Recognition of an F420-Dependent Glucose-6-Phosphate Dehydrogenase by a Three-Helix Minibinder

An arginine on a surface loop was the most distinctive residue of this site: a positive charge, exposed beside a phenylalanine, that a binder could meet with acids, aromatic rings and hydrogen bonds together. The target was the F420-dependent glucose-6-phosphate dehydrogenase of Pseudoalteromonas, an enzyme that oxidizes glucose-6-phosphate with the help of the cofactor F420. The binder was a minibinder of 83 residues.

Target sequence: MSFDKLAHKPFSIGVELPLDNDWANFKQQSNQSFGIPDLANHESRVQLADELGYVAAWVRDVPIYDPQFGDAAQVYETFSYLGYLAAKTKNILLGTAAVVLPLRQPWLVKKAANTVQALSNDRLILGVASGDRPIEYPLFDIDFASRGEQLRESVSLLKGAPKRPLEAGQKLLPEVKDFPLYVAGLAQQSPQWVGENMDGWLAYPGTPDDHQKRVALWRDVAGNKPYVSFIHLNLLDDPDAPIKRHRFGVETGVNGLISELKAMKNAGVNHIGLHFRRNELPIEWALKHIGEHVLPKFHN

Starting binder sequence: MSDELIARLDKLFDDFEAAAVAYMKKNGYTRAQVLELITALDGAYYKLFQAFDFSDDPDENEEILSYAKSSLHQVFDNIVAKY

Folding the sequences together gives this model.
């Protein structure tokens, strides 16, 4: 039962890293670059989210900043940062959304993931993807066209069925409890393969109606396995500010946010990571305001 | 990005999604054929978006480009879910 700690609740709320509002600051201050966060407060903000009872923090995997993709994510290398966060947090789950598997040697991915699982006291959720940034692949001498096949082989290894097994007496240390393995997007795979091989789905943001349709597909191929998505949030200080939607999220007051999260839950979403890059008000205020007024309504 | 530009981009992608689904359903595409097409197009649209400058401001252009690319991936997920 405790294999996937995210699945313990029918619905939960987390955060997507980085916890910085650089996308909003770009609009308001001409000396801020879009997509490169200010990391001065990264640790204290994740610790705040942990203390307030957000269920998971989601890191990304962007090995090289390219202005044509326009986002450095949390900047720090994914597994190194997870190891750091494992030491600086107590309860919050540590998820990836998502590791670009074809760009990494899979035995080293498993060793890094096992290390984070051990250091975090079993808080890892390993989200994986095939990647969609062709320019990254030549830098690592990896063929972009074969990324779907490479992802399948890496997942097979992560699940304990490598093409080349360890020989007698060899061990991959540390030995750890299994951690959930999620997939982001389509990842170059059929829905059937995803449902059979993965423990959860990290879906792109969408409206509640979008999610209802995607959840129906997910339930058909994967049963009760978690369906996770994200909301790009701009939280306004007027609690009754109406919901203003765009494709990735909402601008709204706290009462509209509660309504949107109820709609996501009713659509069958298991977890929402809140993305604050567009949030115009201070991040700490938004985290605390949601922690006080929103989380108790969903986390009990 | 302005509220007007966001609304125009959202409508563009909504219209593309609806038209693509209608066409493929009318022409008897299976889910497997839809997935094969989407898989082949994944990454290819990157070059198309790189051919356009949406703004003279490089940071604004990056924001618009990021929004458009992410919108296309969302459309792909939605199309598959409608099959």
């Amino acid at each position: 039962m405790s294999f996937d700690k995210l699945a313990h609740k029918p619905f939960s709320i987390g955060v997507e890293l980085p916890l910085d509002n650089d996308w909003a600051n770009f609009k308001q201050q001409s000396n801020q670059s879009f997509g490169i966060p200010d990391l001065a407060n990264h640790e204290s903000r994740v610790q705040l989210a942990d203390e307030l009872g957000y269920v998971a923090a989601w890191v990304r995997d962007v090995p090289i900043y390219d202005p044509q993709f326009g986002d450095a994510a949390q900047v720090y290398e994914t597994f190194s940062y997870l190891g750091y966060l494992a030491a600086k947090t107590k309860n919050i789950l540590l998820g990836t959304a998502a590791v670009v598997l074809p760009l990494r040697q899979p035995w080293l991915v498993k060793k890094a993931a096992n290390t984070v699982q051990a250091l975090s006291n079993d808080r890892l959720i390993l989200g994986v993807a095939s990647g969609d940034r062709p320019i990254e692949y030549p830098l690592f001498d990896i063929d972009f066209a074969s990324r779907g096949e490479q992802l399948r082989e890496s997942v097979s290894l992560l699940k304990g069925a490598p093409k080349r097994p360890l020989e007698a007496g060899q061990k991959l240390l540390p030995e750890v409890k299994d951690f959930p393995l999620y997939v982001a997007g389509l990842a170059q795979q059929s829905p059937q393969w995803v449902g059979e091989n993965m423990d959860g789905w990290l879906a792109y943001p969408g409206t509640p109606d979008d999610h209802q349709k995607r959840v129906a597909l997910w339930r058909d191929v994967a049963g009760n396995k978690p369906y996770v998505s994200f909301i790009h949030l701009n939280l306004l200080d007027d609690p009754d500010a109406p919901i203003k939607r765009h494709r990735f999220g909402v601008e709204t007051g706290v009462n509209g946010l509660i309504s949107e999260l109820k709609a996501m839950k009713n659509a069958g979403v298991n977890h929402i990571g809140l993305h604050f890059r567009r949030n115009e008000l201070p991040i700490e205020w938004a985290l605390k305001h949601i922690g006080e007024h929103v989380l108790p309504k969903f986390h009990n | 990005m302005s509220d007007e530009l966001i609304a125009r981009l959202d409508k563009l992608f909504d219209d593309f999604e609806a038209a693509a689904v209608a066409y493929m359903k009318k022409n008897g595409y299976t889910r497997a054929q839809v997935l094969e097409l989407i898989t082949a197009l994944d990454g290819a649209y990157y070059k198309l978006f790189q051919a356009f400058d949406f703004s003279d401001d490089p940071d604004e252009n990056e924001e618009i480009l990021s929004y458009a690319k992410s919108s296309l991936h969302q459309v792909f997920d939605n199309i598959v879910a409608k099959y």

The arginine is Arg247, and its neighbor is Phe248. In the starting design, Asp10 and Asp14 on the binder's helix 1 approached Arg247, as did Tyr67 and Gln74 on helix 3. Helix 2 faced the target's Arg147, Gln188 and Pro191, while the start of helix 3 lay near Phe26, Phe34 and Pro67. The structures and the verdicts below all came from computation, not from measurement, and whether any of these designs binds is unknown. Each trial altered the template, meaning the best design so far.

Trial 1 combined glutamate 62 to alanine with histidine 73 to asparagine, both on helix 3. The new design ranked better and became the template. Glu62 had hydrogen-bonded to the target's Tyr65 and rested against Pro67; Ala62 made only slight contact with Phe34, Pro67 and Gly70. His73 had bonded to Asp132 and touched Tyr204, whereas Asn73 hydrogen-bonded to both. That second polar contact may have helped, but the two substitutions were not separated.

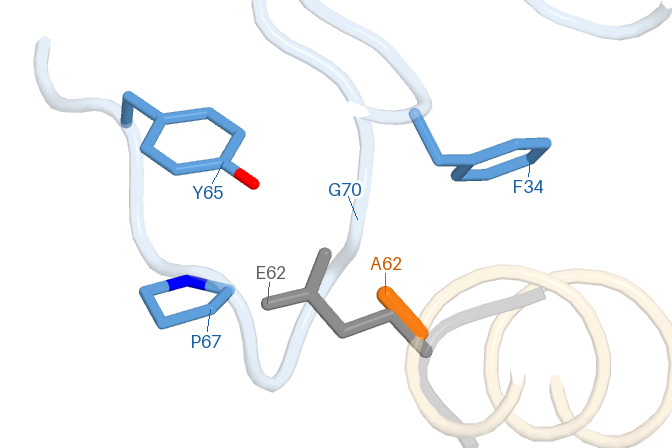
Binder substitution glutamate 62 to alanine, with the old side chain in gray, the new one in orange, and the target's Phe34, Tyr65, Pro67 and Gly70 in blue. The close-ups each come from a single predicted structure, whose polar contacts are dashed; the text counts only contacts that most of the models share.

In trial 2, aspartate 42 to glutamine on helix 2 was joined by serine 70 to leucine and asparagine 78 to tryptophan on helix 3. Predicted binding was essentially unchanged, and the template stayed as it was. Asp42 had formed a salt bridge with the target's Arg147 and a hydrogen bond to Gln188; Gln42 kept only a hydrogen bond to Arg147. Leu70 touched Tyr204 as well as Phe248. Trp78 lay against Lys213 and Arg214, giving up Asn78's contact with Asp210 and its hydrogen bond to Arg214. The added nonpolar surface perhaps offset the lost polar contacts.

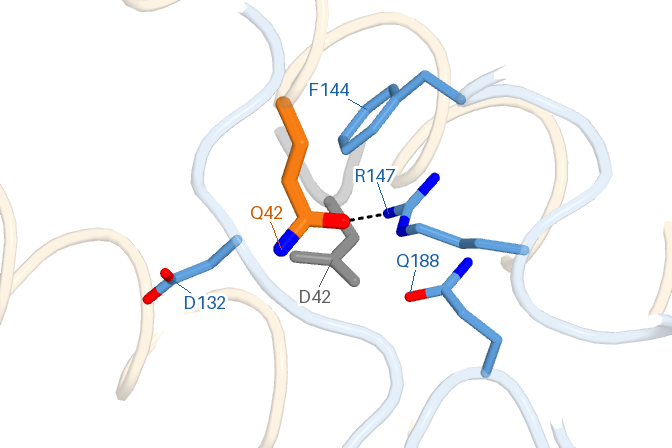
Binder substitution aspartate 42 to glutamine, shown with the target's Asp132, Phe144, Arg147 and Gln188.

Trial 3 paired leucine 35 to phenylalanine with aspartate 42 to glutamate, both on helix 2. This version outperformed the template in silico and replaced it. Leu35 had touched the target's Ser190 and Pro191; Phe35 reached Leu186, Gln188 and Gln189 too. Glu42 preserved Asp42's salt bridge with Arg147 and hydrogen bond to Gln188. Nearby, the binder's Arg31 gained a salt bridge with Asp220. The larger ring at position 35 probably contributed, though the pair was tested only together.

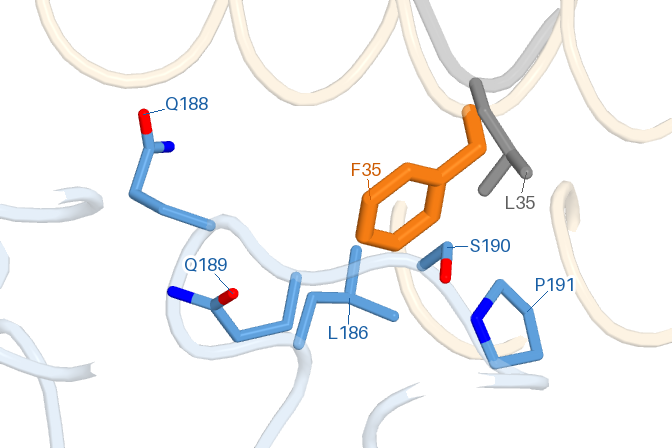
Binder substitution leucine 35 to phenylalanine, shown with the target's Leu186, Gln188, Gln189, Ser190 and Pro191.

Trial 4 brought together arginine 31 to serine, tyrosine 46 to phenylalanine and asparagine 73 to histidine. The combination was predicted to bind more weakly, so the template was kept. Arg31, on helix 2, had touched the target's Pro191 and Leu217 and paired with Asp220; Ser31 held no lasting contact. Phe46 still met Pro134 but exchanged Phe69 for Asp132. His73 retained the hydrogen bond to Asp132 and the contact with Tyr204. Losing the positive charge opposite Asp220 is a likely part of the cause.

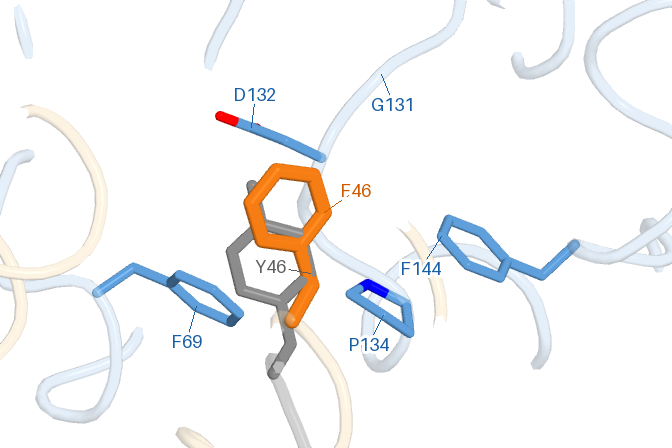
Binder substitution tyrosine 46 to phenylalanine, shown with the target's Phe69, Gly131, Asp132, Pro134 and Phe144.

Trial 5 joined aspartate 10 to asparagine, on helix 1, with glutamate 42 to lysine, on helix 2. It ranked worse, and the template stood. Asn10 remained against the target's Arg247. Glu42 had paired with Arg147 and hydrogen-bonded to Gln188, while Lys42 made only faint contact with Asp132 and Gln188. A lysine near Arg147 sets like charges facing each other, which probably hurt. The binder's Lys69 also lost its salt bridge with Asp132.

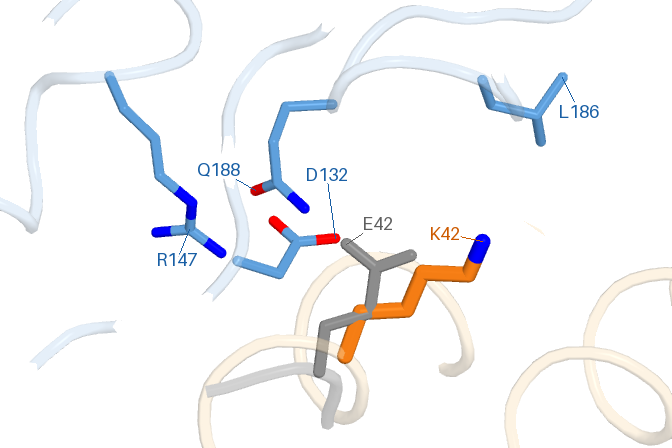
Binder substitution glutamate 42 to lysine, shown with the target's Asp132, Arg147, Leu186 and Gln188.

In trial 6, alanine 62 to leucine accompanied tyrosine 67 to phenylalanine, both on helix 3. The double change was predicted to destabilize the complex severely and was dropped. Ala62 had touched the target's Phe34 and Pro67; Leu62 kept only Pro67. Phe67, without tyrosine's hydroxyl, still lay against Arg247 and Phe248. Meanwhile the binder's Asp59 lost its contacts with Ser33 and Phe34, including a hydrogen bond to the Phe34 backbone. Leucine may simply have been too bulky there, although the effect of Phe67 was not isolated.

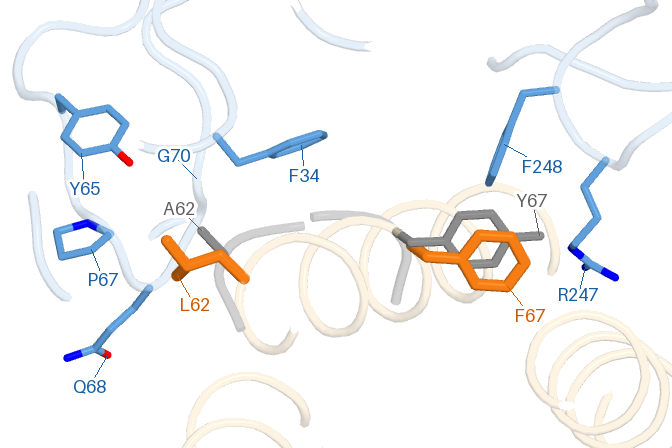
Binder substitutions alanine 62 to leucine and tyrosine 67 to phenylalanine, shown with the target's Phe34, Tyr65, Pro67, Gln68, Gly70, Arg247 and Phe248.

Trial 7 tested aspartate 14 to tyrosine, on helix 1, alongside phenylalanine 35 to leucine, on helix 2. The result underperformed the template in silico and was set aside. Tyr14 touched the target's Arg247 but could not replace Asp14's salt bridge with it. Leu35 met only Ser190 and Pro191, without Phe35's reach to Leu186, Gln188 and Gln189, and Arg31 lost its pairing with Asp220. The smaller side chain at position 35 plausibly contributed, but its share is unknown.

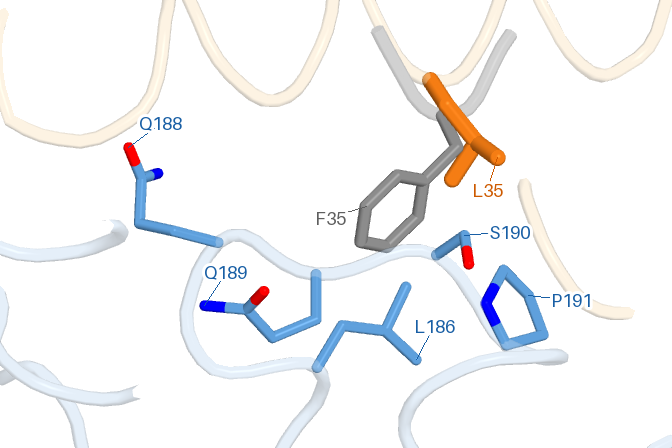
Binder substitution phenylalanine 35 to leucine, shown with the target's Leu186, Gln188, Gln189, Ser190 and Pro191.

Trial 8 combined aspartate 59 to tyrosine with glutamine 74 to glutamate, both on helix 3. Predicted binding was far weaker, and the template did not change. Asp59 had hydrogen-bonded to the target's Phe34 backbone; Tyr59 lost that bond and the contact with Phe34, keeping Phe26 and Ser33. Gln74 had hydrogen-bonded to the backbones of Pro205 and Arg247 and to the Arg247 side chain. Glu74 instead formed salt bridges with Arg214 and Arg247, yet its negative charge sat close to Asp210, a probable penalty.

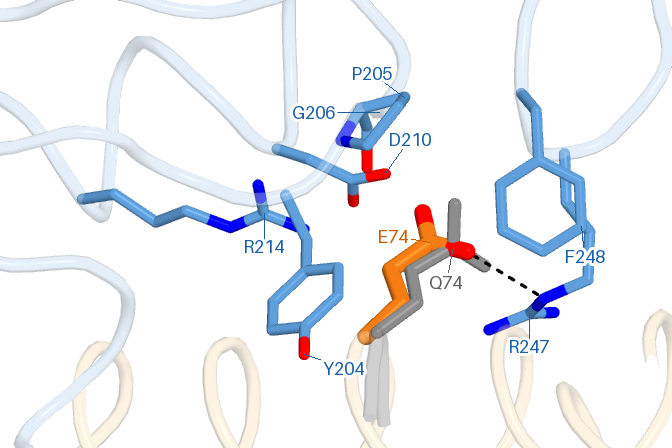
Binder substitution glutamine 74 to glutamate, shown with the target's Tyr204, Pro205, Gly206, Asp210, Arg214, Arg247 and Phe248.

Trial 9 made one substitution, phenylalanine 76 to methionine on helix 3. The computed ranking hardly moved, and the template was retained. Phe76 had only grazed the target's Leu186, and Met76 had no lasting contact. With so little interface at this position, there was probably little to lose.

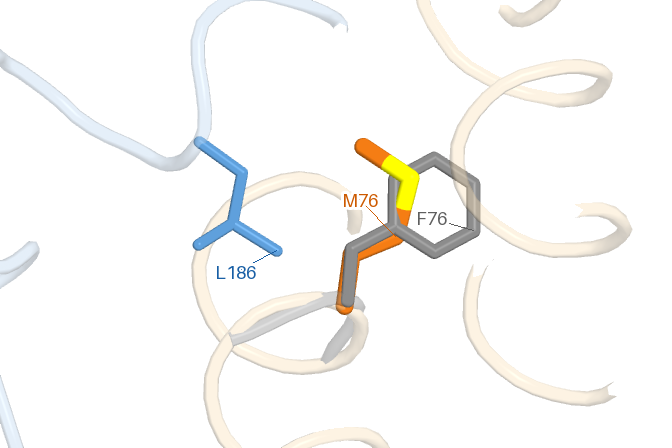
Binder substitution phenylalanine 76 to methionine, shown with the target's Leu186.

Trial 10 also changed a single residue, aspartate 77 to glutamate on helix 3. The design was predicted to bind more tightly and became the template. Asp77 had hydrogen-bonded to the target's Tyr204 backbone and touched Arg214. Glu77 kept that bond, formed a salt bridge with Arg214 and also reached Leu186, Trp201 and Ala203. The same charge on a longer side chain likely explains the gain, and no other substitution shares the credit.

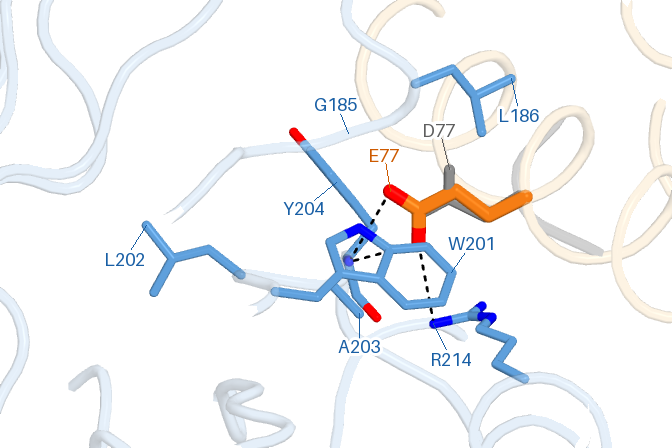
Binder substitution aspartate 77 to glutamate, shown with the target's Gly185, Leu186, Trp201, Leu202, Ala203, Tyr204 and Arg214.

Trial 11 put together glutamine 50 to phenylalanine, glutamine 74 to leucine and glutamate 77 to lysine. It ranked far worse, leaving the template in place. Gln50 had rested against the target's Phe69, Pro134 and Ile135, Gln74 had held Arg247 and the Pro205 backbone, and Glu77 had paired with Arg214. The model could not place the altered binder reliably, so its new contacts cannot be read. Lysine facing Arg214 would be expected to repel, but the three effects cannot be divided.

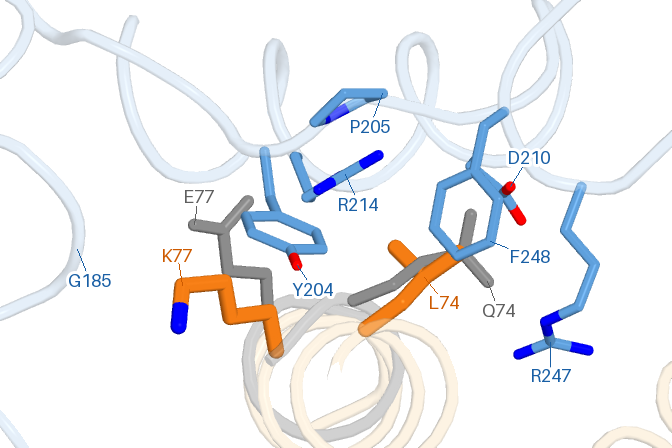
Binder substitutions glutamate 77 to lysine and glutamine 74 to leucine, shown with the target's Gly185, Tyr204, Pro205, Asp210, Arg214, Arg247 and Phe248.

Trial 12 comprised glutamate 42 to aspartate, aspartate 53 to glutamate and alanine 62 to glutamate. The trio was predicted to bind more weakly, and the template was kept. Asp42 retained the hydrogen bond to the target's Gln188 and added a salt bridge with Arg147. Position 53, in a loop, had no lasting contact before or after. Glu62 hydrogen-bonded to Tyr65 and touched Pro67 but lost Phe34. These contacts, several of them gains, do not clearly explain the decline.

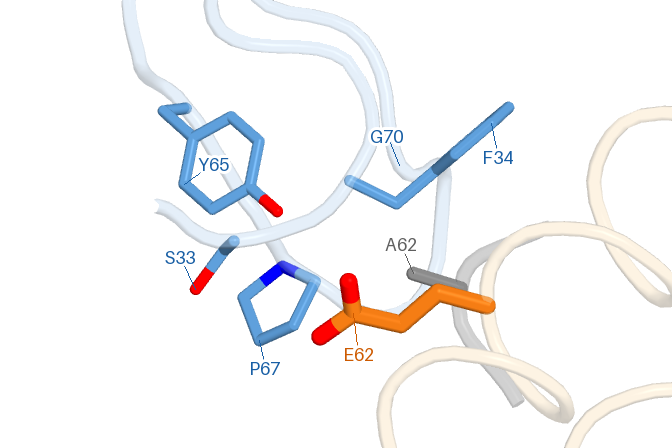
Binder substitution alanine 62 to glutamate, shown with the target's Ser33, Phe34, Tyr65, Pro67 and Gly70.

Trial 13 matched aspartate 10 to asparagine with threonine 39 to alanine. The prediction was practically level with the template, which remained in use. Asn10 gave up the salt bridge with the target's Arg247 but stayed against it. Ala39 lost some side-chain contact with Gln188, yet its backbone still hydrogen-bonded to that residue. Such a bond does not depend on threonine's side chain, which may be why the change was tolerated.

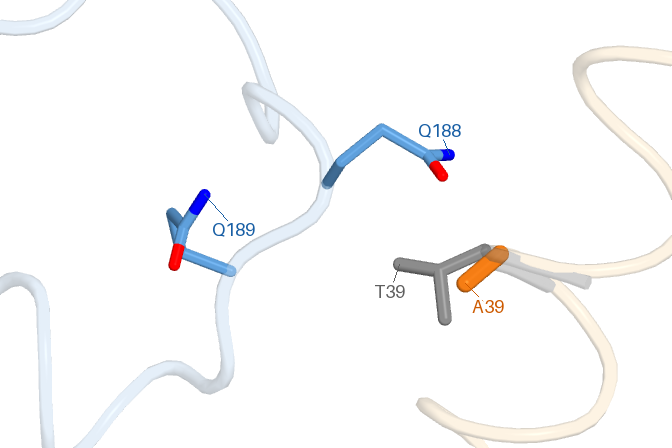
Binder substitution threonine 39 to alanine, shown with the target's Gln188 and Gln189.

Trial 14 united lysine 47 to glutamate, on helix 2, with lysine 69 to phenylalanine and serine 71 to alanine, on helix 3. The design ranked better and was carried forward. Glu47 still touched the target's Pro134 but not Phe144. The binder's Lys69 had paired with Asp132 while sitting close to the like-charged Arg133; the binder's Phe69 lay against the target's own Phe69. Ala71 made less contact with Arg247 than Ser71 had. An aromatic pair in place of a lysine near Arg133 may have helped, though no substitution was tested alone.

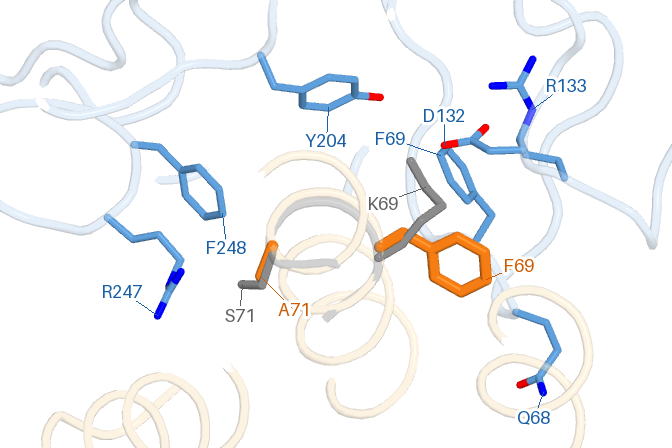
Binder substitutions lysine 69 to phenylalanine and serine 71 to alanine, shown with the target's Gln68, Phe69, Asp132, Arg133, Tyr204, Arg247 and Phe248.

This last template was the best design overall, with predicted binding far stronger than that of the starting design. It carried Phe35, Glu42, Glu47, Ala62, Phe69, Ala71, Asn73 and Glu77.

Final binder sequence: MSDELIARLDKLFDDFEAAAVAYMKKNGYTRAQVFELITALEGAYYELFQAFDFSDDPDENAEILSYAFSALNQVFENIVAKY

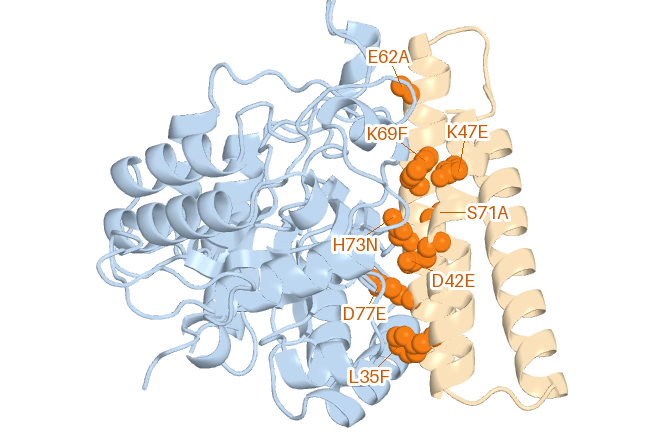
The whole final complex, with the target in pale blue, the binder in pale orange, and the side chains that differ from the start as orange spheres.

For this target, the predictions favored a binder whose helix 3 carries most of the interface and whose helix 2 secures the other side. The clearest lesson is at position 77, where a long, acidic side chain suited Arg214 and the surface around Tyr204. Gln74 deserves to be kept: both replacements accompanied large predicted losses, though never alone. Near Arg247 and Phe248, Tyr67 supplied an aromatic face and Asp14 a negative charge, while asparagine at position 10 appeared tolerable in one pairing.

On helix 2, phenylalanine at position 35 was favored over leucine in both directions of exchange, always with another change present. Arg31 suited Asp220. Position 42 accepted acidic side chains and perhaps glutamine, but lysine there looked unwise beside Arg147. At position 62, small alanine fared better than leucine or glutamate, again only in combinations, and Asp59 was best left to hold the Phe34 backbone. Asparagine at 73 and phenylalanine at 69 also belonged to favored combinations. The main things to avoid were positive charge facing Arg147 or Arg214, negative charge crowding Asp210, and bulk near Phe34 and Pro67.